# A minibinder against a Yersinia fimbrial chaperone

The starting design, an 84-residue minibinder, sat against alpha-related fimbriae chaperone 1 from Yersinia by pairing its third strand with a strand of the target. All structures were computed, and every effect on binding came from calculation rather than experiment.

Target: MMSRYTLPLLCLQLLFFVSENSYANLVADPTRTTIEGLQKNRTVRAYNSGDTPLYLDVTLVRIENPGEIAEIKTPIGEIKRPEMIFNPTRITLAPNQEREINLIPLQMPQQETLYRLYINPVLDLKPASLSAKPEQTISAPMILSIAYGVLIHHVPEKKMQRKSWSHQCVAEGIQLTATGNVRSQFTRLNLWSKKQKQKETEKSKSIYPGTPYIVPVKQLSGEADGVPFDLHCP

Starting design: MDNRELIEDIIELFKKVRAIKDLEERYEAIKKGLEELLKRFGFTEFIIVIDEKKLNGSLGFDIELYFKKAGETEDDEILIFLEA

Modelled complex:
């Protein structure tokens, strides 16, 4: 009689162990942050919420075409006079351990500059590498790798910030240009396109200084920096 | 923002799609599965970039995932590297 109850409980425990995957779960917090001028002590927290050890490579890249998809990324180690650096470049986290990654501004930016901090799990410790590239060394246990790209805005001090934008009609559509020294934020965008209906989709996008953006439509409406607009191109 | 639950569900999706042998079927399952997960977590604006690559004779995928909630002007980014 007592062996029946012990047997079901033991089977439940074995099923519990078999049914769970042991996996290191990386959590990055925040996923987006802003640094004004030479503001100090900004960090990103990396935390292991899993039950196995987690090994991390950390890299920082400057985004050359901020706001565009297919981002053009320049590792800060390739920049002669970087305006932002970070530490550490490698982290080991036991289960439930965390580590802060320090973001260190070196120069006041003249206009908003965008970075991504890549926190890339690896199976073993290797020399620092670009987080967006697969490892060349074959590791049989590593089949799936998920990296975080934490977004970092480096902006002038608040009193020096200016939001401004303009548009131009071009052959491909409506070109939006941020004419201030920080991004202009576009919300509630309605595109005159058969693929996007006003009722079904509201789009939001930032336009950054130095990266004009073409919306491939002849009519665009919405809000820009909190101000309604309605643009028509011939 | 804590994307822990999203990451866990992405891992579960890729466990299922790894069993799909047909390349076109696997690609569509990945794309549809990621779209459904993002929508379930409230990310109404997203772009999924899927690059196929061969590594050591196996077909793999490099995936860039850009996503945000309604009214947000900046994207979160997750990179996914899968060796099949």

Binder residues E77, L79, F81 and E83 made backbone hydrogen bonds to target G149, A147, S145 and I143, respectively. The binder's first helix lay alongside, over target Y23, V27, L144, I146 and Y148. The loop leading into its third strand met a polar patch including target R32, R183, Q185 and S206. Below, replacements always refer to the binder, and target residues are identified as such.

## The pairing strand and its loop

Step 1 combined I11M, D76S and F81M, and predicted affinity decreased sharply. In the helix, methionine kept the contact with target L144 but lost target Y23. On the third strand, S76 gave up the aspartate's salt bridge to target R32 and hydrogen bond to target T31. M81 still paired through its backbone, but lacked the ring's contacts with target A132, P134 and S145. Any of these losses could have contributed, and the working design, the best so far, remained the starting one.

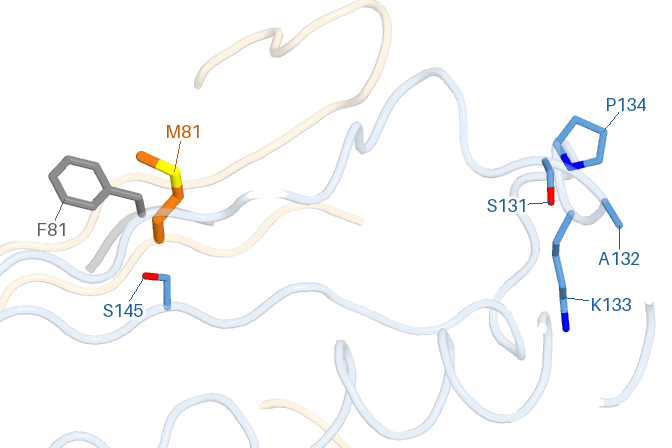
F81M near target A132, P134 and S145, with the old side chain gray, the new one orange and target residues blue. The close-ups each come from a single predicted structure, whose polar contacts are dashed; the text goes by what most predictions agree on, which may be fewer bonds.

With T73S, L79G and F81Y in step 2, the modelled interface deteriorated greatly. The variant could not be placed reliably, so its contacts were unknown. Loop residue T73 had hydrogen-bonded to target Q185 and S206, and L79 had rested against target Y118. Glycine removes a side chain and favors strands poorly, a plausible but untested explanation.

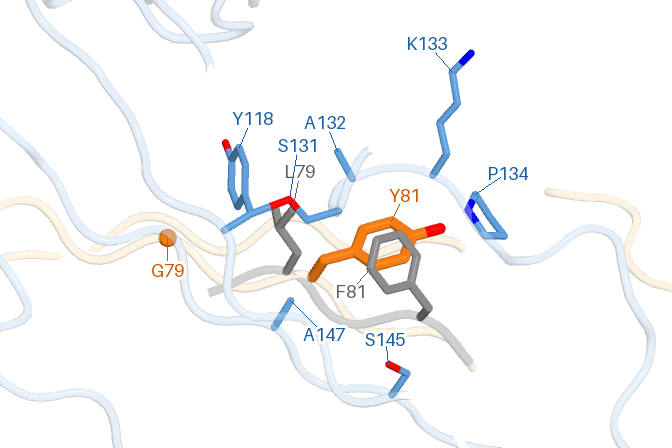
F81Y and L79G near target Y118, P134, S145 and A147, with the variant laid onto the earlier pose.

## The start of the helix

Step 3, carrying R4Y, E8L and E72N, came out far behind in the prediction. Position 4 shifted from target V27 to target S49, while position 8 made no lasting contact before or after. In the loop, neutral N72 lost the salt bridge to target R32, and nearby D76 lost its hydrogen bond to target T31. A weakened polar patch may have contributed.

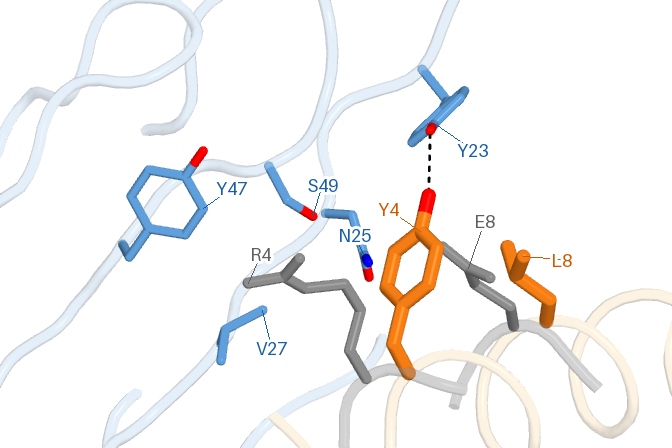
R4Y and E8L near target Y23, N25, V27 and S49.

E8D alone, in step 4, left computed binding essentially unchanged. The shorter acid only grazed target N25, and the glutamate had been uninvolved. None of the replacements so far was retained.

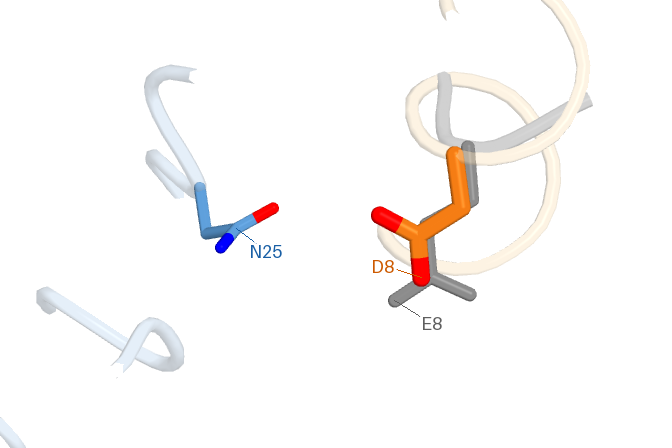
E8D beside target N25.

## Along the third strand

Step 5 introduced E77V, and predicted affinity increased. The glutamate had formed salt bridges with target K73 and R116 and a hydrogen bond with target Y118, but also lay close to the like charge of target E71. Valine surrendered those polar bonds, lay against target R116 and G149, and preserved the backbone pairing. Relief of repulsion, a smaller cost of shedding water and valine's preference for strands may have outweighed the losses. E77V entered the working design.

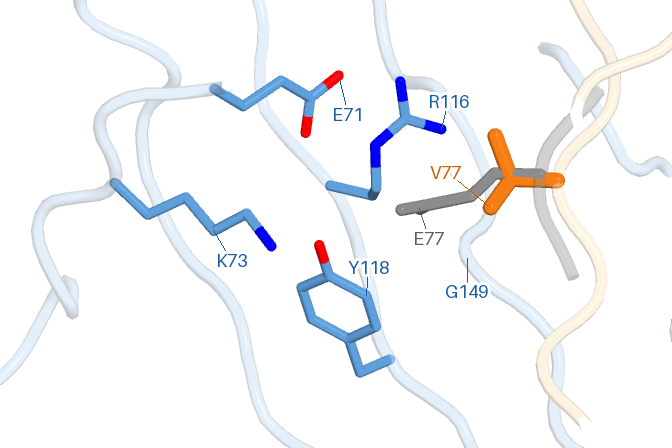
E77V among target E71, K73, R116, Y118 and G149.

R4E, L79I and A84V made no appreciable difference to predicted binding in step 6 and were not kept. E4 settled against target V27, and the terminal position 84 remained uninvolved. I79 preserved leucine's contacts with target Y118 and A147 and added target Y148, suggesting room for another hydrophobic shape.

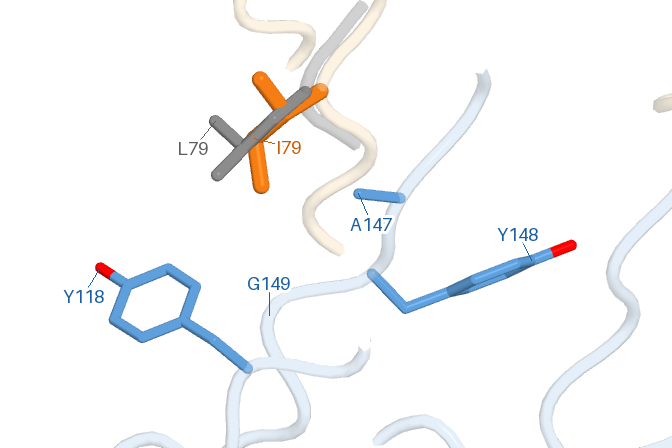
L79I beside target Y118, A147 and Y148.

Computed binding went down steeply in step 7, with I11P, R18Q and E74L. Proline, which disrupts helices, lost the contact with target I146, and Q18 lost arginine's hydrogen bond to the backbone of target A140. Loop residue E74 had formed a salt bridge with target R183 and hydrogen bonds with target S206 and Y208. Leucine could supply none of these and merely brushed target I69. Both the helix and the loop offered likely causes, and the set was dropped.

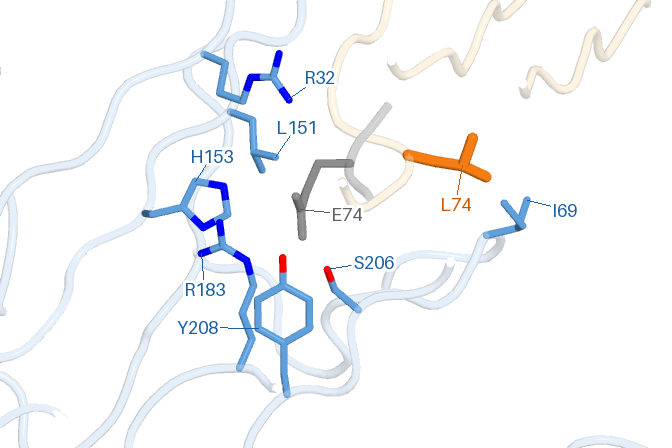
E74L with target I69, R183, S206 and Y208.

Step 8 brought F46W, L82F and E83I, which together were predicted to improve binding. W46, in the first strand, stayed clear of the target, as the phenylalanine had. F82 met target M142 and L144 just as leucine did, and I83 kept the backbone bond to target I143 while losing the side-chain contact. Binder I10 gained target I146 as I11 and I80 lost it. The contacts did not explain the gain, but all three replacements joined the working design.

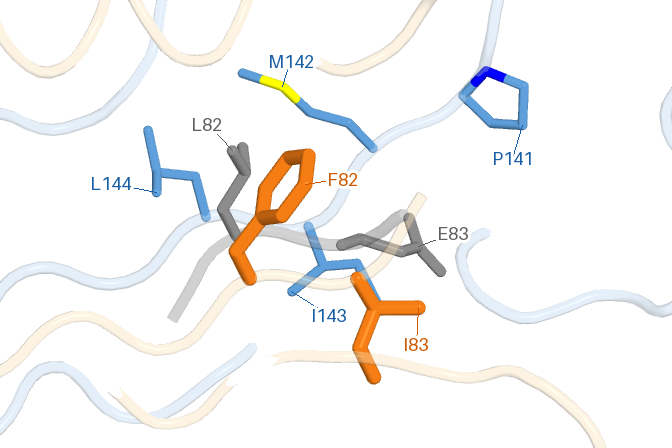
L82F and E83I beside target M142, I143 and L144.

Under K68Y, I78V and F81S, in step 9, the modelled interface deteriorated markedly. Y68, in the second strand, lost lysine's hydrogen bond to the backbone of target S204, whereas V78 still reached target Y148. F81 had by now been lying against target L123, and the small, polar serine kept only the backbone pairing. The losses at 68 and 81 seemed the likelier causes, and the working design stood.

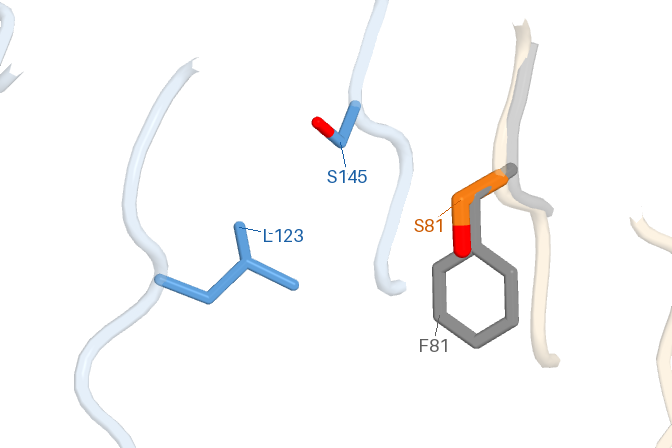
F81S near target L123 and S145.

## The loop and the helix flank

In step 10, T73Q came out level in the prediction and was not adopted. Glutamine kept a hydrogen bond to target S206 and exchanged the one to target Q185 for bonds to target S204 and the backbone of target F186. A longer polar side chain apparently served as well here. Binder E72 also lost its salt bridge to target R32, so that loss alone might not account for step 3.

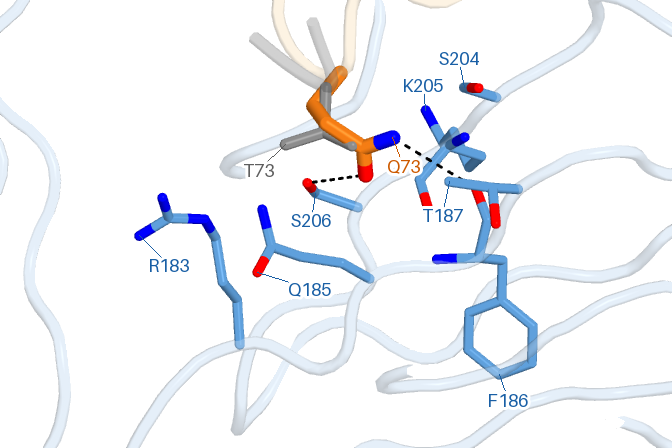
T73Q among target Q185, F186, S204 and S206.

R4Y by itself, in step 11, left predicted affinity about where it was. Tyrosine kept target V27, traded target S49 for target Y47, and hydrogen-bonded to target R45. It was not kept, but its neutrality suggested that the other replacements had driven the decline in step 3.

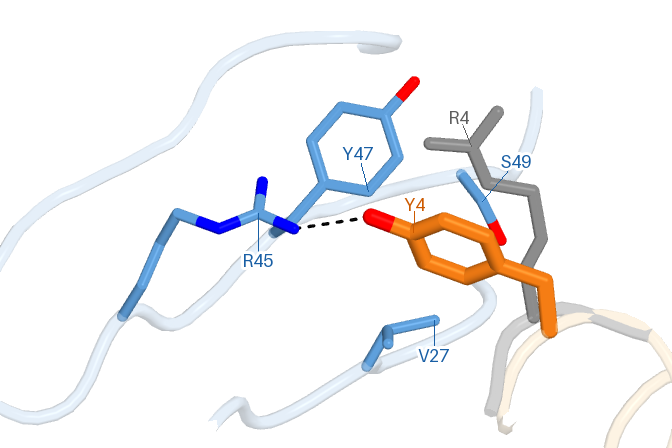
R4Y near target V27, R45, Y47 and S49.

## The sheet and its neighbors

Step 12 combined E45K, I80T and F81D, a set predicted to impair binding severely. K45, in the first strand, moved from target K203 to target E202, and T80 rested on target I146, which isoleucine had only skimmed. D81 stayed paired with target S145 but lost target L123. Placing a charge beside that leucine was probably unfavorable, though it was not tested separately. The set was discarded.

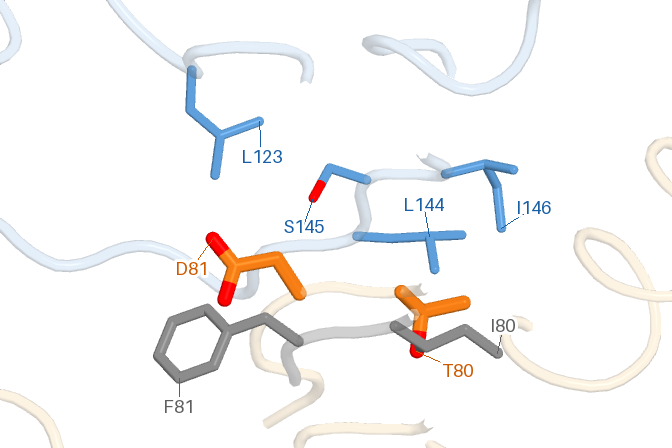
F81D and I80T near target L123, S145 and I146.

With I7N, S58R and Y66W in step 13, computed binding went up. I7 had made nonpolar contacts with target I146 and Y148. Asparagine kept the former and hydrogen-bonded to target N25, Y148 and the backbone of target L26, so this seemingly hydrophobic site also offered polar partners. In the second strand, R58 reached the backbone of target P141, whereas serine had made no lasting contact. W66 spread from target I69 onto target E71 and R116. Each change could have helped, and all three passed into the working design.

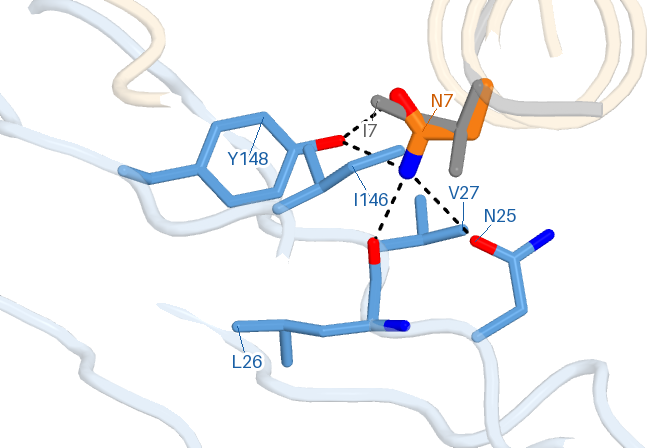
I7N among target N25, L26, I146 and Y148.

Predicted affinity held steady in step 14 with I11V, D75Y and F81L, which were not retained. V11 kept target Y23 and L144 but lost target N25, and loop residue Y75 found target I69. L81 lost target I143 yet still covered target L123, suggesting that leucine could do much of the ring's work.

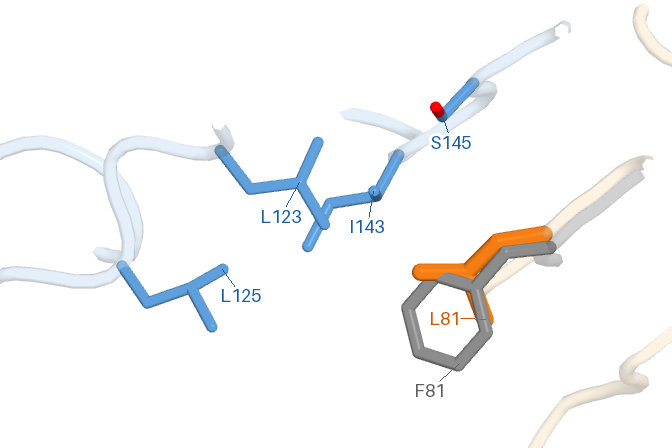
F81L near target L123, I143 and S145.

Step 15, with D75E, I80R and F81R, fell far behind in the prediction. E75 remained peripheral, and R80 lay against target I146. R81 kept its backbone bond but lost target L123 and I143, while binder N7 lost its hydrogen bond to target N25. Positive charges may have suited this largely nonpolar stretch poorly, and the working design was unchanged.

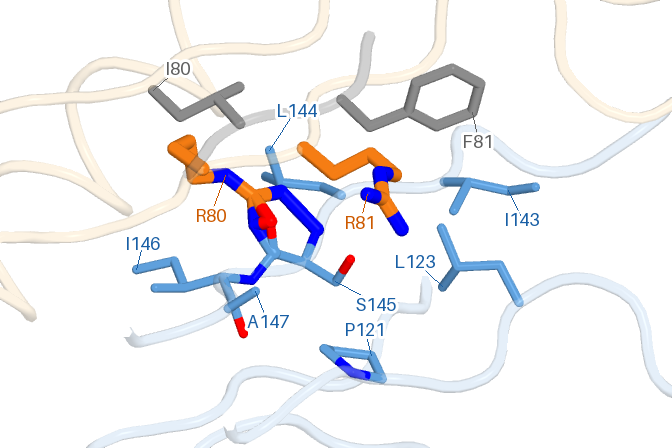
F81R and I80R near target L123, I143 and I146.

## The margins and the strand contacts

M1W, in step 16, neither raised nor lowered computed binding appreciably and was left out. Tryptophan reached target T31, where methionine had made no lasting contact, but an added contact at a probably mobile chain end seemed worth little.

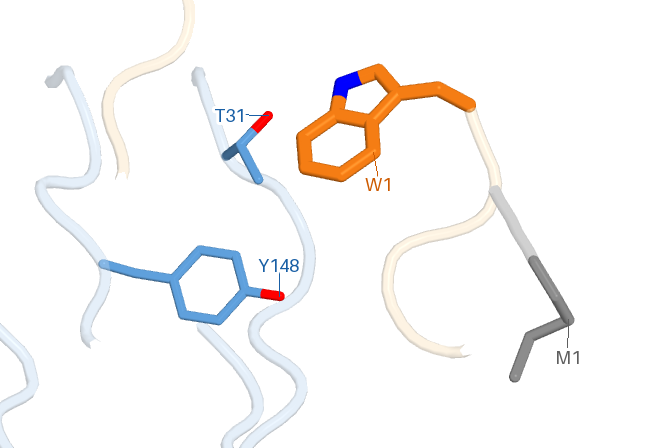
M1W near target T31 and Y148, with the old binder laid onto the new pose.

Step 17 made I47V, I78V and I83A, and the modelled interface was about as good as before. V47, in the first strand, lost target I69, but V78 still met target Y148, and A83 kept both its backbone bond and its contact with target I143. Full isoleucine bulk appeared unnecessary at these positions, though the set was not adopted.

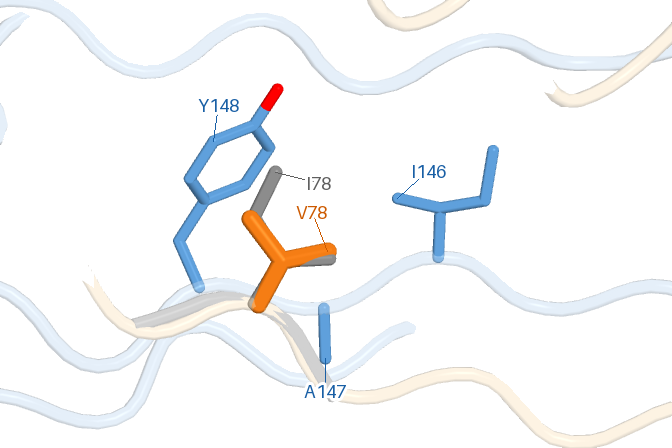
I78V beside target I146, A147 and Y148.

R4Y, E45K and L79Y, in step 18, also left predicted binding much the same and were not kept. Y4 retained target S49 but not target V27. K45 exchanged its contacts with target K203 and S204 for a salt bridge to target E200. Y79 preserved the pairing and the contact with target Y118, and extended onto target A147 and Y148. The tolerance of E45K here pointed toward positions 80 and 81 as the trouble in step 12.

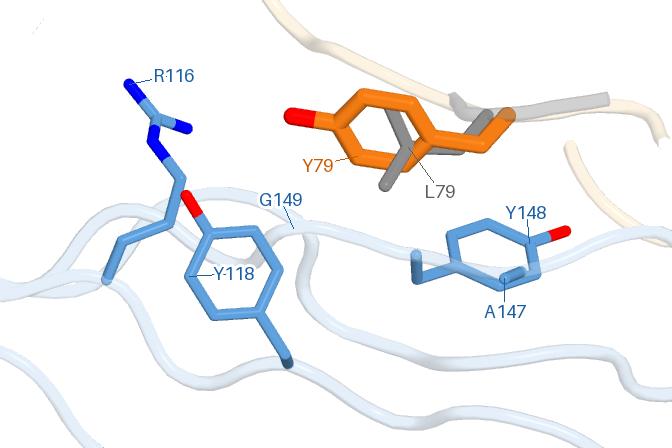
L79Y beside target Y118, A147 and Y148.

## What the target asks of a binder

The best design came from step 13 and carried I7N, F46W, S58R, Y66W, E77V, L82F and E83I. Its predicted affinity was far higher than that of the start, and its interface was modelled with confidence.

Final design: MDNRELNEDIIELFKKVRAIKDLEERYEAIKKGLEELLKRFGFTEWIIVIDEKKLNGRLGFDIELWFKKAGETEDDVILIFFIA

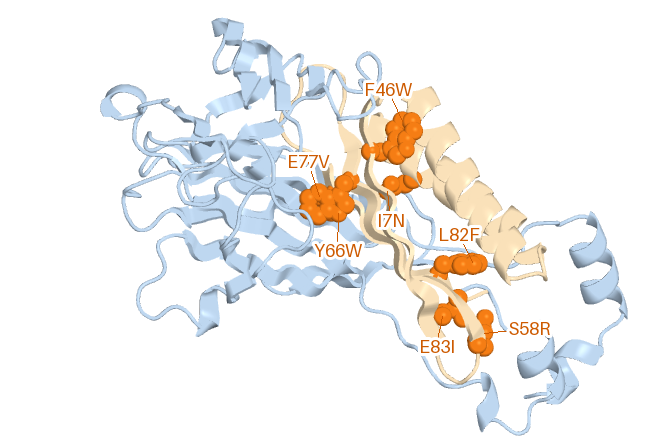
The final complex, with the target pale blue, the binder pale orange and side chains that differ from the start as orange spheres.

The predictions favored a strand paired with target I143 to G149 through binder positions 77, 79, 81 and 83, with hydrophobic side chains along it. Valine in place of glutamate at 77 was the only gain traced to a single replacement. Position 79 accepted leucine, isoleucine or tyrosine against target Y118. Position 81 did best with phenylalanine or leucine against target L123. Methionine, tyrosine, serine, aspartate and arginine there all accompanied large predicted losses, although always alongside other changes.

Around that strand, the predictions favored isoleucine or valine at 11 and phenylalanine at 82 over target L144, with asparagine at 7, arginine at 58 and tryptophan at 66 as a group. In and around the loop, they favored keeping K68, threonine or glutamine at 73, and acids at 74 and 76 facing target R183 and R32. Positions 1, 4 and 8 offered little. They argued against stripping those polar groups, placing proline in the helix or glycine in the pairing strand, and putting charge at 80 or 81.